The target is the transcription repressor NadR from Clostridiales Family XVII. Incertae Sedis.

Target sequence: MSMTGEERRAWLKDHLKGTTPIAGHELSALLGVSRQVIVQDIALLRAEGYPIISTPRGYLFWEKPTGSIRTVVAVKHASSPEVVREELTTMVKSGVTVVNVIVAHPLYGELVGNLNLSTLDDVDRFMQNMQQMGASLLSELTDGVHLHTLEGAPDTIERAKWALAHKGFLLQASS

Starting binder: NPADKDLRLLFAITYLRFGGDPEEALLQAIAYMREYGGVSLKELKELVRKNYPELADFVDFLDEEELEAAVRYFMNR

Predicted structure:
């Protein structure tokens, strides 16, 4: 009936390789284990070097295309849902993946939330999920200066930076 | 209230971290507040009831031993 932890992690490796993310609560139900066990499994797989990402729809293996780079941008804007959607849409339309959001906290340090938004559908699902969980979740992530890791070809990253600057969202880094 | 804002920010961050699983996200958020903020279990339950009443049942059964286990699980990674 039950799988060993090693068998369960092998199952995860095979099933997270698909094109459809699987939510943590779905994995818990499918594998008959607590959500804490799933979180432990994901952490162990990540520690072994498996590239598991969190998306608004759940967990997925993601092998990064050759030639992509990552850069961090700092942004500031109003935290209304309309402005947050405009920010995220601007970046995704430029051809980048928005990997995460990073918020610095004076007590808790650098807080990193996974986004992995590549398409307009990803943005729509993200906005819907955040608003369903509470109107304040989105505003807390974007209240004040926050950072994003952008991933893509260098020209797509430059397009994203230009577009963000045009809308007045980009904080300019100085050397 | 700074503790309310801290809970909401930590929940939002951990919600994104755990693929949108609200119970796991909440557990990590309160573990952070316990470990780094020194917030008592009683206060954590009150904060959750206030900010996330739909998840209050999840934390109402939590005892000190379970919270300490969560702290060890999330903070030792």
């Amino acid at each position: 009936m039950s799988m060993t932890g090693e068998e369960r992690r092998a199952w995860l490796k095979d099933h997270l390789k698909g094109t459809t993310p699987i939510a943590g609560h779905e994995l818990s139900a499918l594998l008959g284990v607590s959500r804490q066990v799933i979180v432990q499994d994901i952490a162990l797989l990540r520690a072994e070097g498996y590239p598991i990402i969190s998306t608004p729809r759940g967990y997925l293996f993601w092998e990064k295309p050759t030639g992509s780079i990552r850069t961090v941008v700092a942004v500031k804007h109003a935290s209304s849902p309309e402005v947050v959607r405009e920010e995220l849409t601007t970046m995704v339309k430029s051809g980048v993946t928005v990997v995460n959001v990073i918020v610095a906290h004076p007590l808790y340090g650098e807080l990193v939330g996974n986004l992995n938004l590549s398409t307009l559908d990803d943005v729509d699902r993200f906005m819907q999920n955040m608003q369903q969980m509470g109107a304040s979740l989105l505003s807390e992530l974007t209240d004040g200066v926050h950072l994003h890791t952008l991933e893509g070809a260098p020209d797509t990253i430059e397009r994203a930076k230009w577009a963000l600057a045009h809308k007045g969202f980009l904080l300019q880094a100085s050397s | 209230n700074p503790a309310d804002k801290d809970l909401r920010l930590l929940f939002a961050i951990t919600y994104l971290r755990f693929g949108g699983d609200p119970e796991e996200a909440l557990l990590q958020a309160i573990a952070y507040m316990r470990e780094y903020g020194g917030v008592s279990l009683k206060e954590l339950k009150e904060l959750v009831r206030k900010n996330y009443p739909e998840l209050a049942d999840f934390v109402d059964f939590l005892d000190e031993e379970e919270l300490e286990a969560a702290v060890r699980y999330f903070m030792n990674r």

All structures and binding outcomes here are computed predictions, not measurements.

## Mutant 1: L9N

Binder L9, in helix 1, rests against target V103 and L111. How does L9N change predicted binding?

Result: It erodes predicted binding severely, and no reliable pose emerges. A polar amide probably suits this hydrophobic patch poorly. The starting binder remains the incumbent, the best design so far.

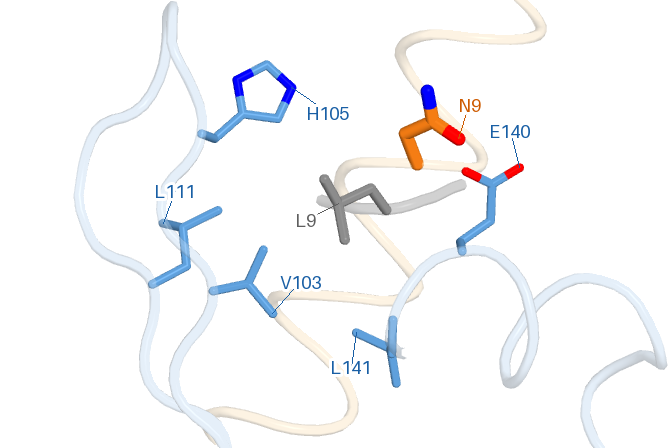
L9N beside target V103 and L111, with the old side chain gray, the new one orange and target residues blue. Dashes in these pictures mark polar contacts in a single prediction; a bond that most other predictions lack is treated as absent in the text.

## Mutant 2: A12Y

Binder A12, in helix 1, touches target L137 and L141. Would A12Y tighten or loosen the modelled grip?

Result: Loosen it, by prediction, so A12 stays. The tyrosine meets target F126, M130 and L138 instead, suggesting that the ring cannot fit where the methyl group sits.

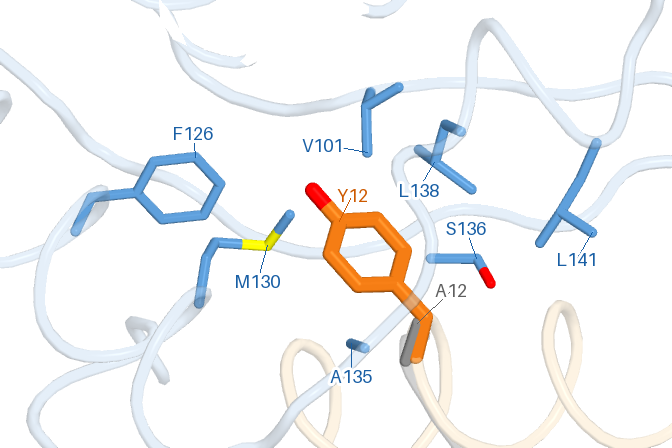
A12Y among target F126, M130, L138 and L141.

## Mutant 3: D6Q and E23Y

Binder D6, in helix 1, hydrogen-bonds to target H105 and touches Y108. Binder E23, in helix 2, forms a salt bridge with target R35. With D6Q and E23Y, is predicted binding increased, decreased or unchanged?

Result: Predicted binding is greatly decreased, and the mutant cannot be placed with confidence. Each change removes a carboxylate from a polar pairing, so either could be responsible. Neither is kept.

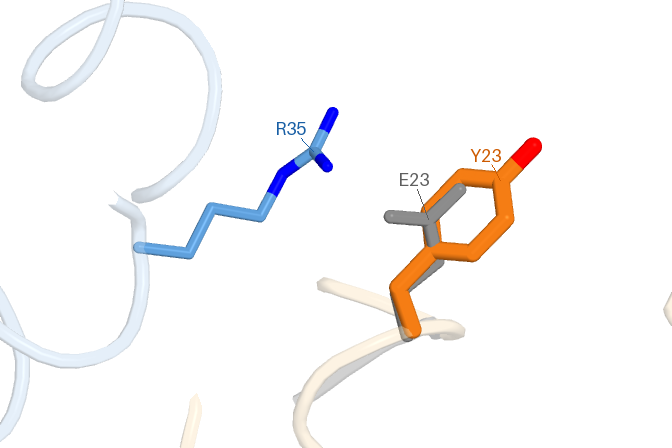
E23Y near target R35, with the mutant laid onto the incumbent's pose.

## Mutant 4: E24A and Y36K

In binder helix 2, E24 lies against target V39, and Y36 against target Y108. What verdict do E24A and Y36K earn?

Result: Favourable; predicted binding goes up, and this becomes the incumbent. Binder A24 makes no consistent contact, while K36 still meets target Y108. Removing a charge beside a valine may help, but neither change is tested alone.

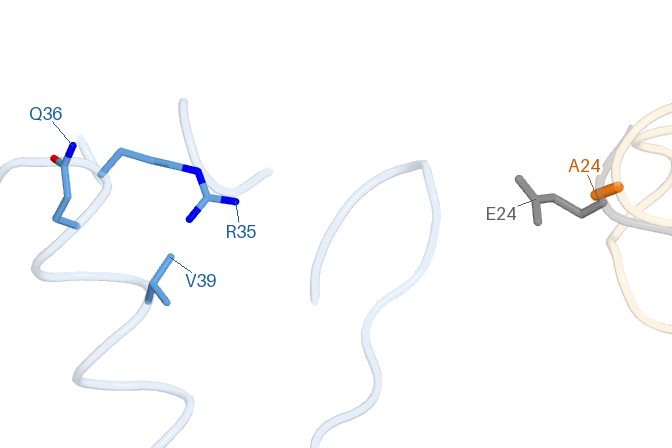
E24A near target R35, Q36 and V39.

## Mutant 5: Y73F

Binder Y73, in helix 5, contacts target Q40 in the starting design but has no regular partner in the incumbent. Is the Y73F mutant a tighter or a looser binder?

Result: Neither; predicted affinity roughly matches the incumbent's, and Y73 stays. The phenylalanine leans on target Q40, and the hydroxyl appears dispensable.

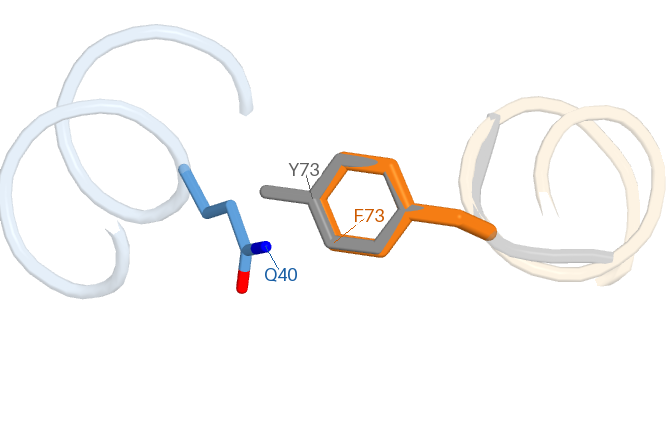
Y73F beside target Q40, with the old binder laid onto the new pose.

## Mutant 6: D6S, L16I and Y52R

Binder D6 engages target H105 and Y108. Further along helix 1, L16 nestles among target G113, L115, F126, M130 and L141, while binder loop residue Y52 grazes target L137. Does binding get worse or better with D6S, L16I and Y52R?

Result: Far worse, the prediction says, with no dependable pose, so the incumbent stands. A lost hydrogen bond, altered branching in a hydrophobic pocket or a charge beside leucine could each contribute.

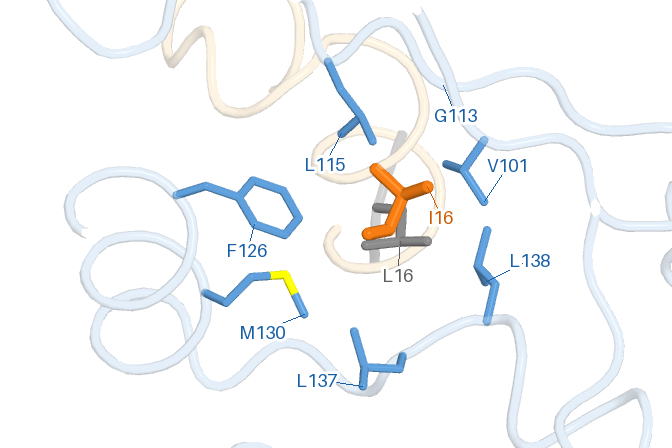
L16I among target G113, L115, F126 and M130.

## Mutant 7: K5N and K36Y

Binder K5, in helix 1, forms salt bridges with target E140 and D143, and binder K36 touches target Y108. What do K5N and the reversion K36Y do to binding?

Result: They erode predicted binding sharply and are dropped. Binder N5 only brushes target E140, while Y36 meets target L107 and Y108. Elsewhere, binder D6 gains a hydrogen bond to target Y108, but binder Y15 and L16 lose target M130. The missing salt bridges are a plausible cause, though the reversion may share the blame.

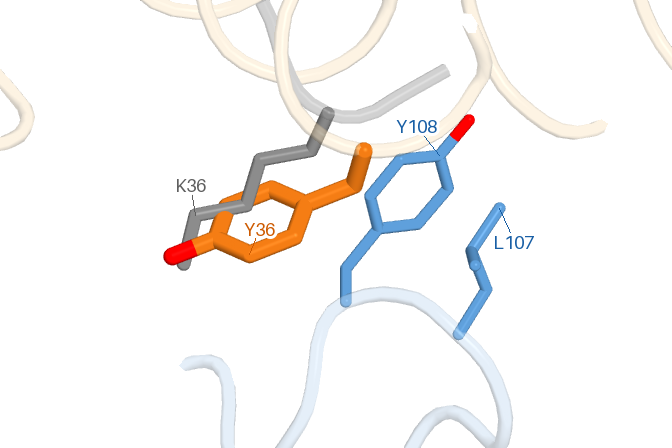
K36Y beside target L107 and Y108.

## Mutant 8: R8H

Binder R8, in helix 1, lies along target E140 and forms a salt bridge with it. Would R8H tighten or loosen the grip?

Result: Neither, likely; the modelled grip is similar, and R8 stays. Histidine touches target S136 and E140, and binder K5 and L9 gain packing nearby. The salt bridge may be expendable, or that packing may offset its loss.

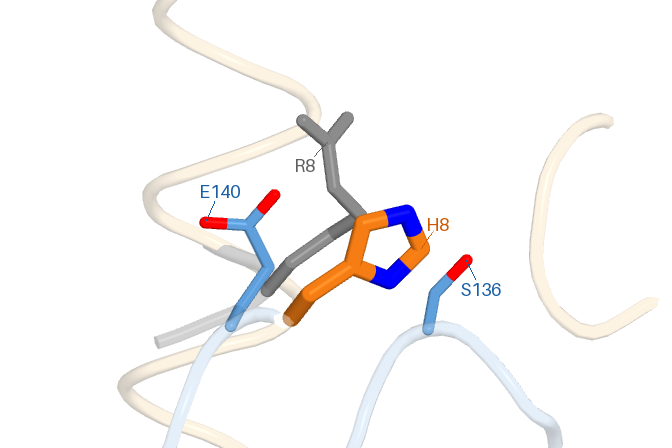
R8H beside target S136 and E140.

## Mutant 9: F18N, G20Y and Y73F

Binder F18, in helix 1, and Y73 have no stable target contacts, and binder loop residue G20 just reaches target N129. Do F18N, G20Y and Y73F leave binding increased, decreased or unchanged?

Result: Predicted binding is increased, and all three changes enter the incumbent. Binder N18 touches target V39 and makes a backbone hydrogen bond to target Y59. Binder Y20 meets target P56, F126 and N129, and binder F73 meets target Q40 and A43. The broader interface probably helps. Since Y73F alone is neutral, the gain seems to need at least one of the other changes.

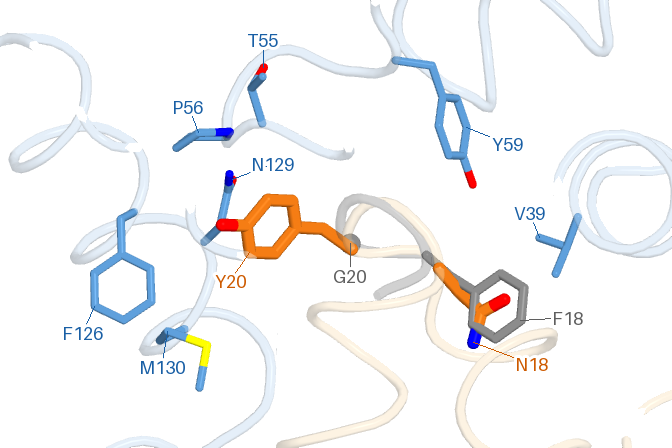
G20Y and F18N near target V39, P56, Y59, F126 and N129, with the old binder laid onto the new pose.

## Mutant 10: Y15D, L16I and Y20A

Binder Y15, in helix 1, hydrogen-bonds to the backbone of target N129 and covers M130, M133 and L137. Binder L16 sits among target G113, L115, F126 and L141, and binder Y20 against target P56, F126 and N129. What is the verdict on Y15D, L16I and Y20A?

Result: Strongly unfavourable; predicted binding falls, no credible pose is found, and the changes are discarded. Removing two rings and putting a charge by hydrophobic residues could explain it. L16I also appears in mutant 6, but its own effect is unresolved.

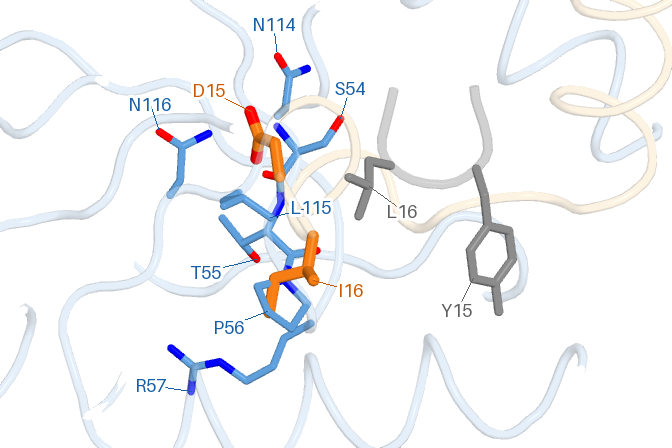
L16I and Y15D laid onto the incumbent's pose, near target P56, N114 and L115.

## Mutant 11: Y52F

Binder Y52 makes only glancing contact with target M133 and L137 from its loop. Relative to the incumbent, is the Y52F mutant tighter or looser?

Result: Tighter, as modelled, making it the new incumbent. Binder F52 settles against target L137, although binder L27 and F74 lose touch with target Q36 and V39, respectively. Without its hydroxyl, the ring probably suits this nonpolar surface better.

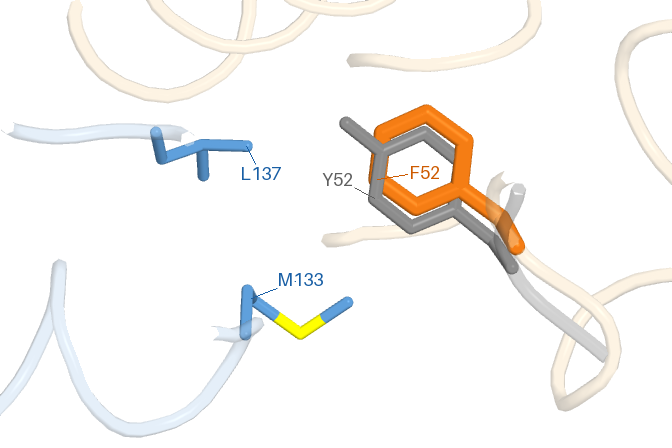
Y52F beside target M133 and L137.

## Mutant 12: E68R

Binder E68, in helix 5, has no lasting contact with the target. Does binding get worse or better with E68R?

Result: Most likely neither; computed binding is about level, and E68 stays. Arginine finds no partner either, which may be why reversing the charge matters so little.

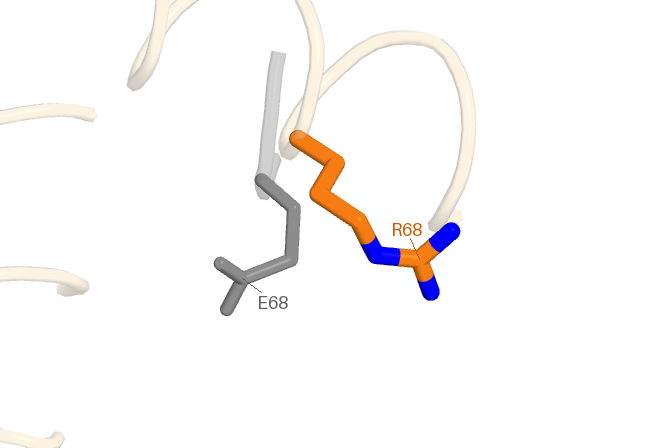
E68R, with no target residue close enough to be drawn.

## Mutant 13: E54Q

Binder loop residue E54 skims target M133. How does E54Q change binding?

Result: It leaves predicted binding much as it is and is not adopted. Glutamine rests more fully on target M133, but this contact apparently adds little.

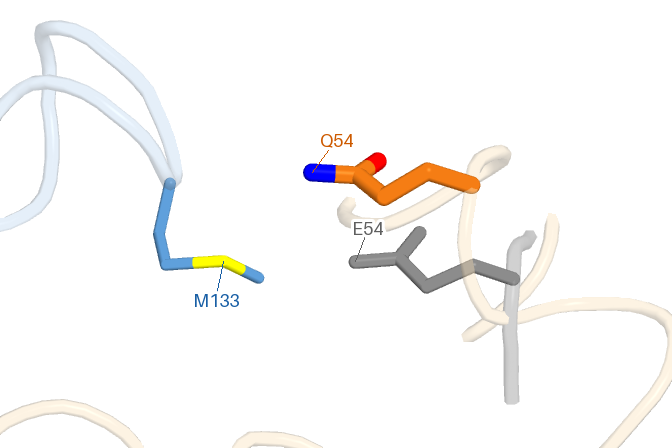
E54Q beside target M133.

## Mutant 14: L10Y, D21W and F73T

Binder L10, in helix 1, contacts target Y108 and L111. Binder loop residue D21 forms a salt bridge with target R35, and binder F73 touches target Q40 and A43. Would L10Y, D21W and F73T tighten or loosen the grip?

Result: They loosen the predicted grip greatly, so the incumbent holds. In a shifted pose, binder Y10 has no consistent partner, W21 meets target Y59, and T73 scarcely reaches target L44. Binder K5 loses its salt bridges, and L9 loses target V103. The bulky new rings may dislodge helix 1, though the changes cannot be separated.

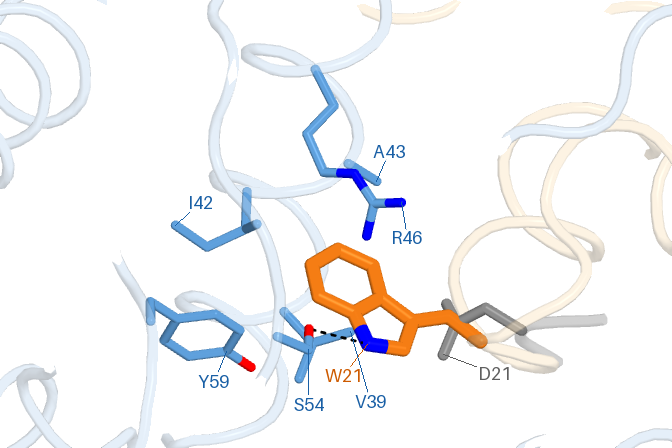
D21W near target V39, R46 and Y59, with the old binder laid onto the new pose.

## Mutant 15: I13V, N18I and F58L

In binder helix 1, I13 lies on target L111, V112, G113 and L141, and N18 on target V39. Binder F58, in helix 4, grazes target Q36. With I13V, N18I and F58L, is binding increased, decreased or unchanged?

Result: Predicted binding is decreased, and none is kept. Binder V13 reaches only target L111 and V112, I18 makes a backbone hydrogen bond to target Y59, and L58 has no regular contact. Binder R17 loses its hydrogen bond to the target V112 backbone, and A24 loses target V39. Thinner packing by the shorter valine is one possible cause.

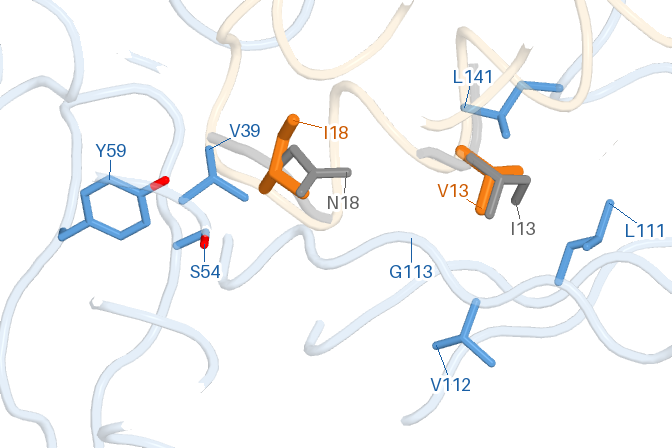
I13V and N18I near target V39, Y59, L111, V112, G113 and L141.

## What the target wants

The overall best is mutant 11, which carries F18N, G20Y, E24A, Y36K, Y52F and Y73F and is predicted to bind far better than the starting design.

Final binder: NPADKDLRLLFAITYLRNGYDPEAALLQAIAYMREKGGVSLKELKELVRKNFPELADFVDFLDEEELEAAVRFFMNR

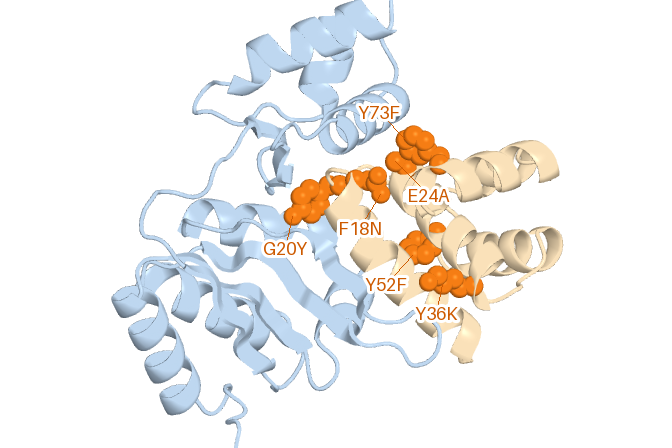
The final complex, with the target pale blue, the binder pale orange and side chains that differ from the start as orange spheres.

The predictions favor an interface carried by binder helix 1. Single changes support a hydrophobic side chain at position 9 and a small one at 12. Contacts and combined changes suggest keeping aliphatic L10, I13 and L16 and aromatic Y15, along with a positive K5 facing target E140 and D143, and D6 to hydrogen-bond with target H105.

Around this core, they favor a nonpolar ring at binder position 52, against target L137. Binder N18, Y20 and F73 are supported as a group, as are A24 and K36, while positions 8, 54 and 68 tolerate the changes tried. They argue against polar residues on the hydrophobic face, extra bulk where packing is already close, and combinations that strip away anchoring rings or the charges at binder positions 5 and 6.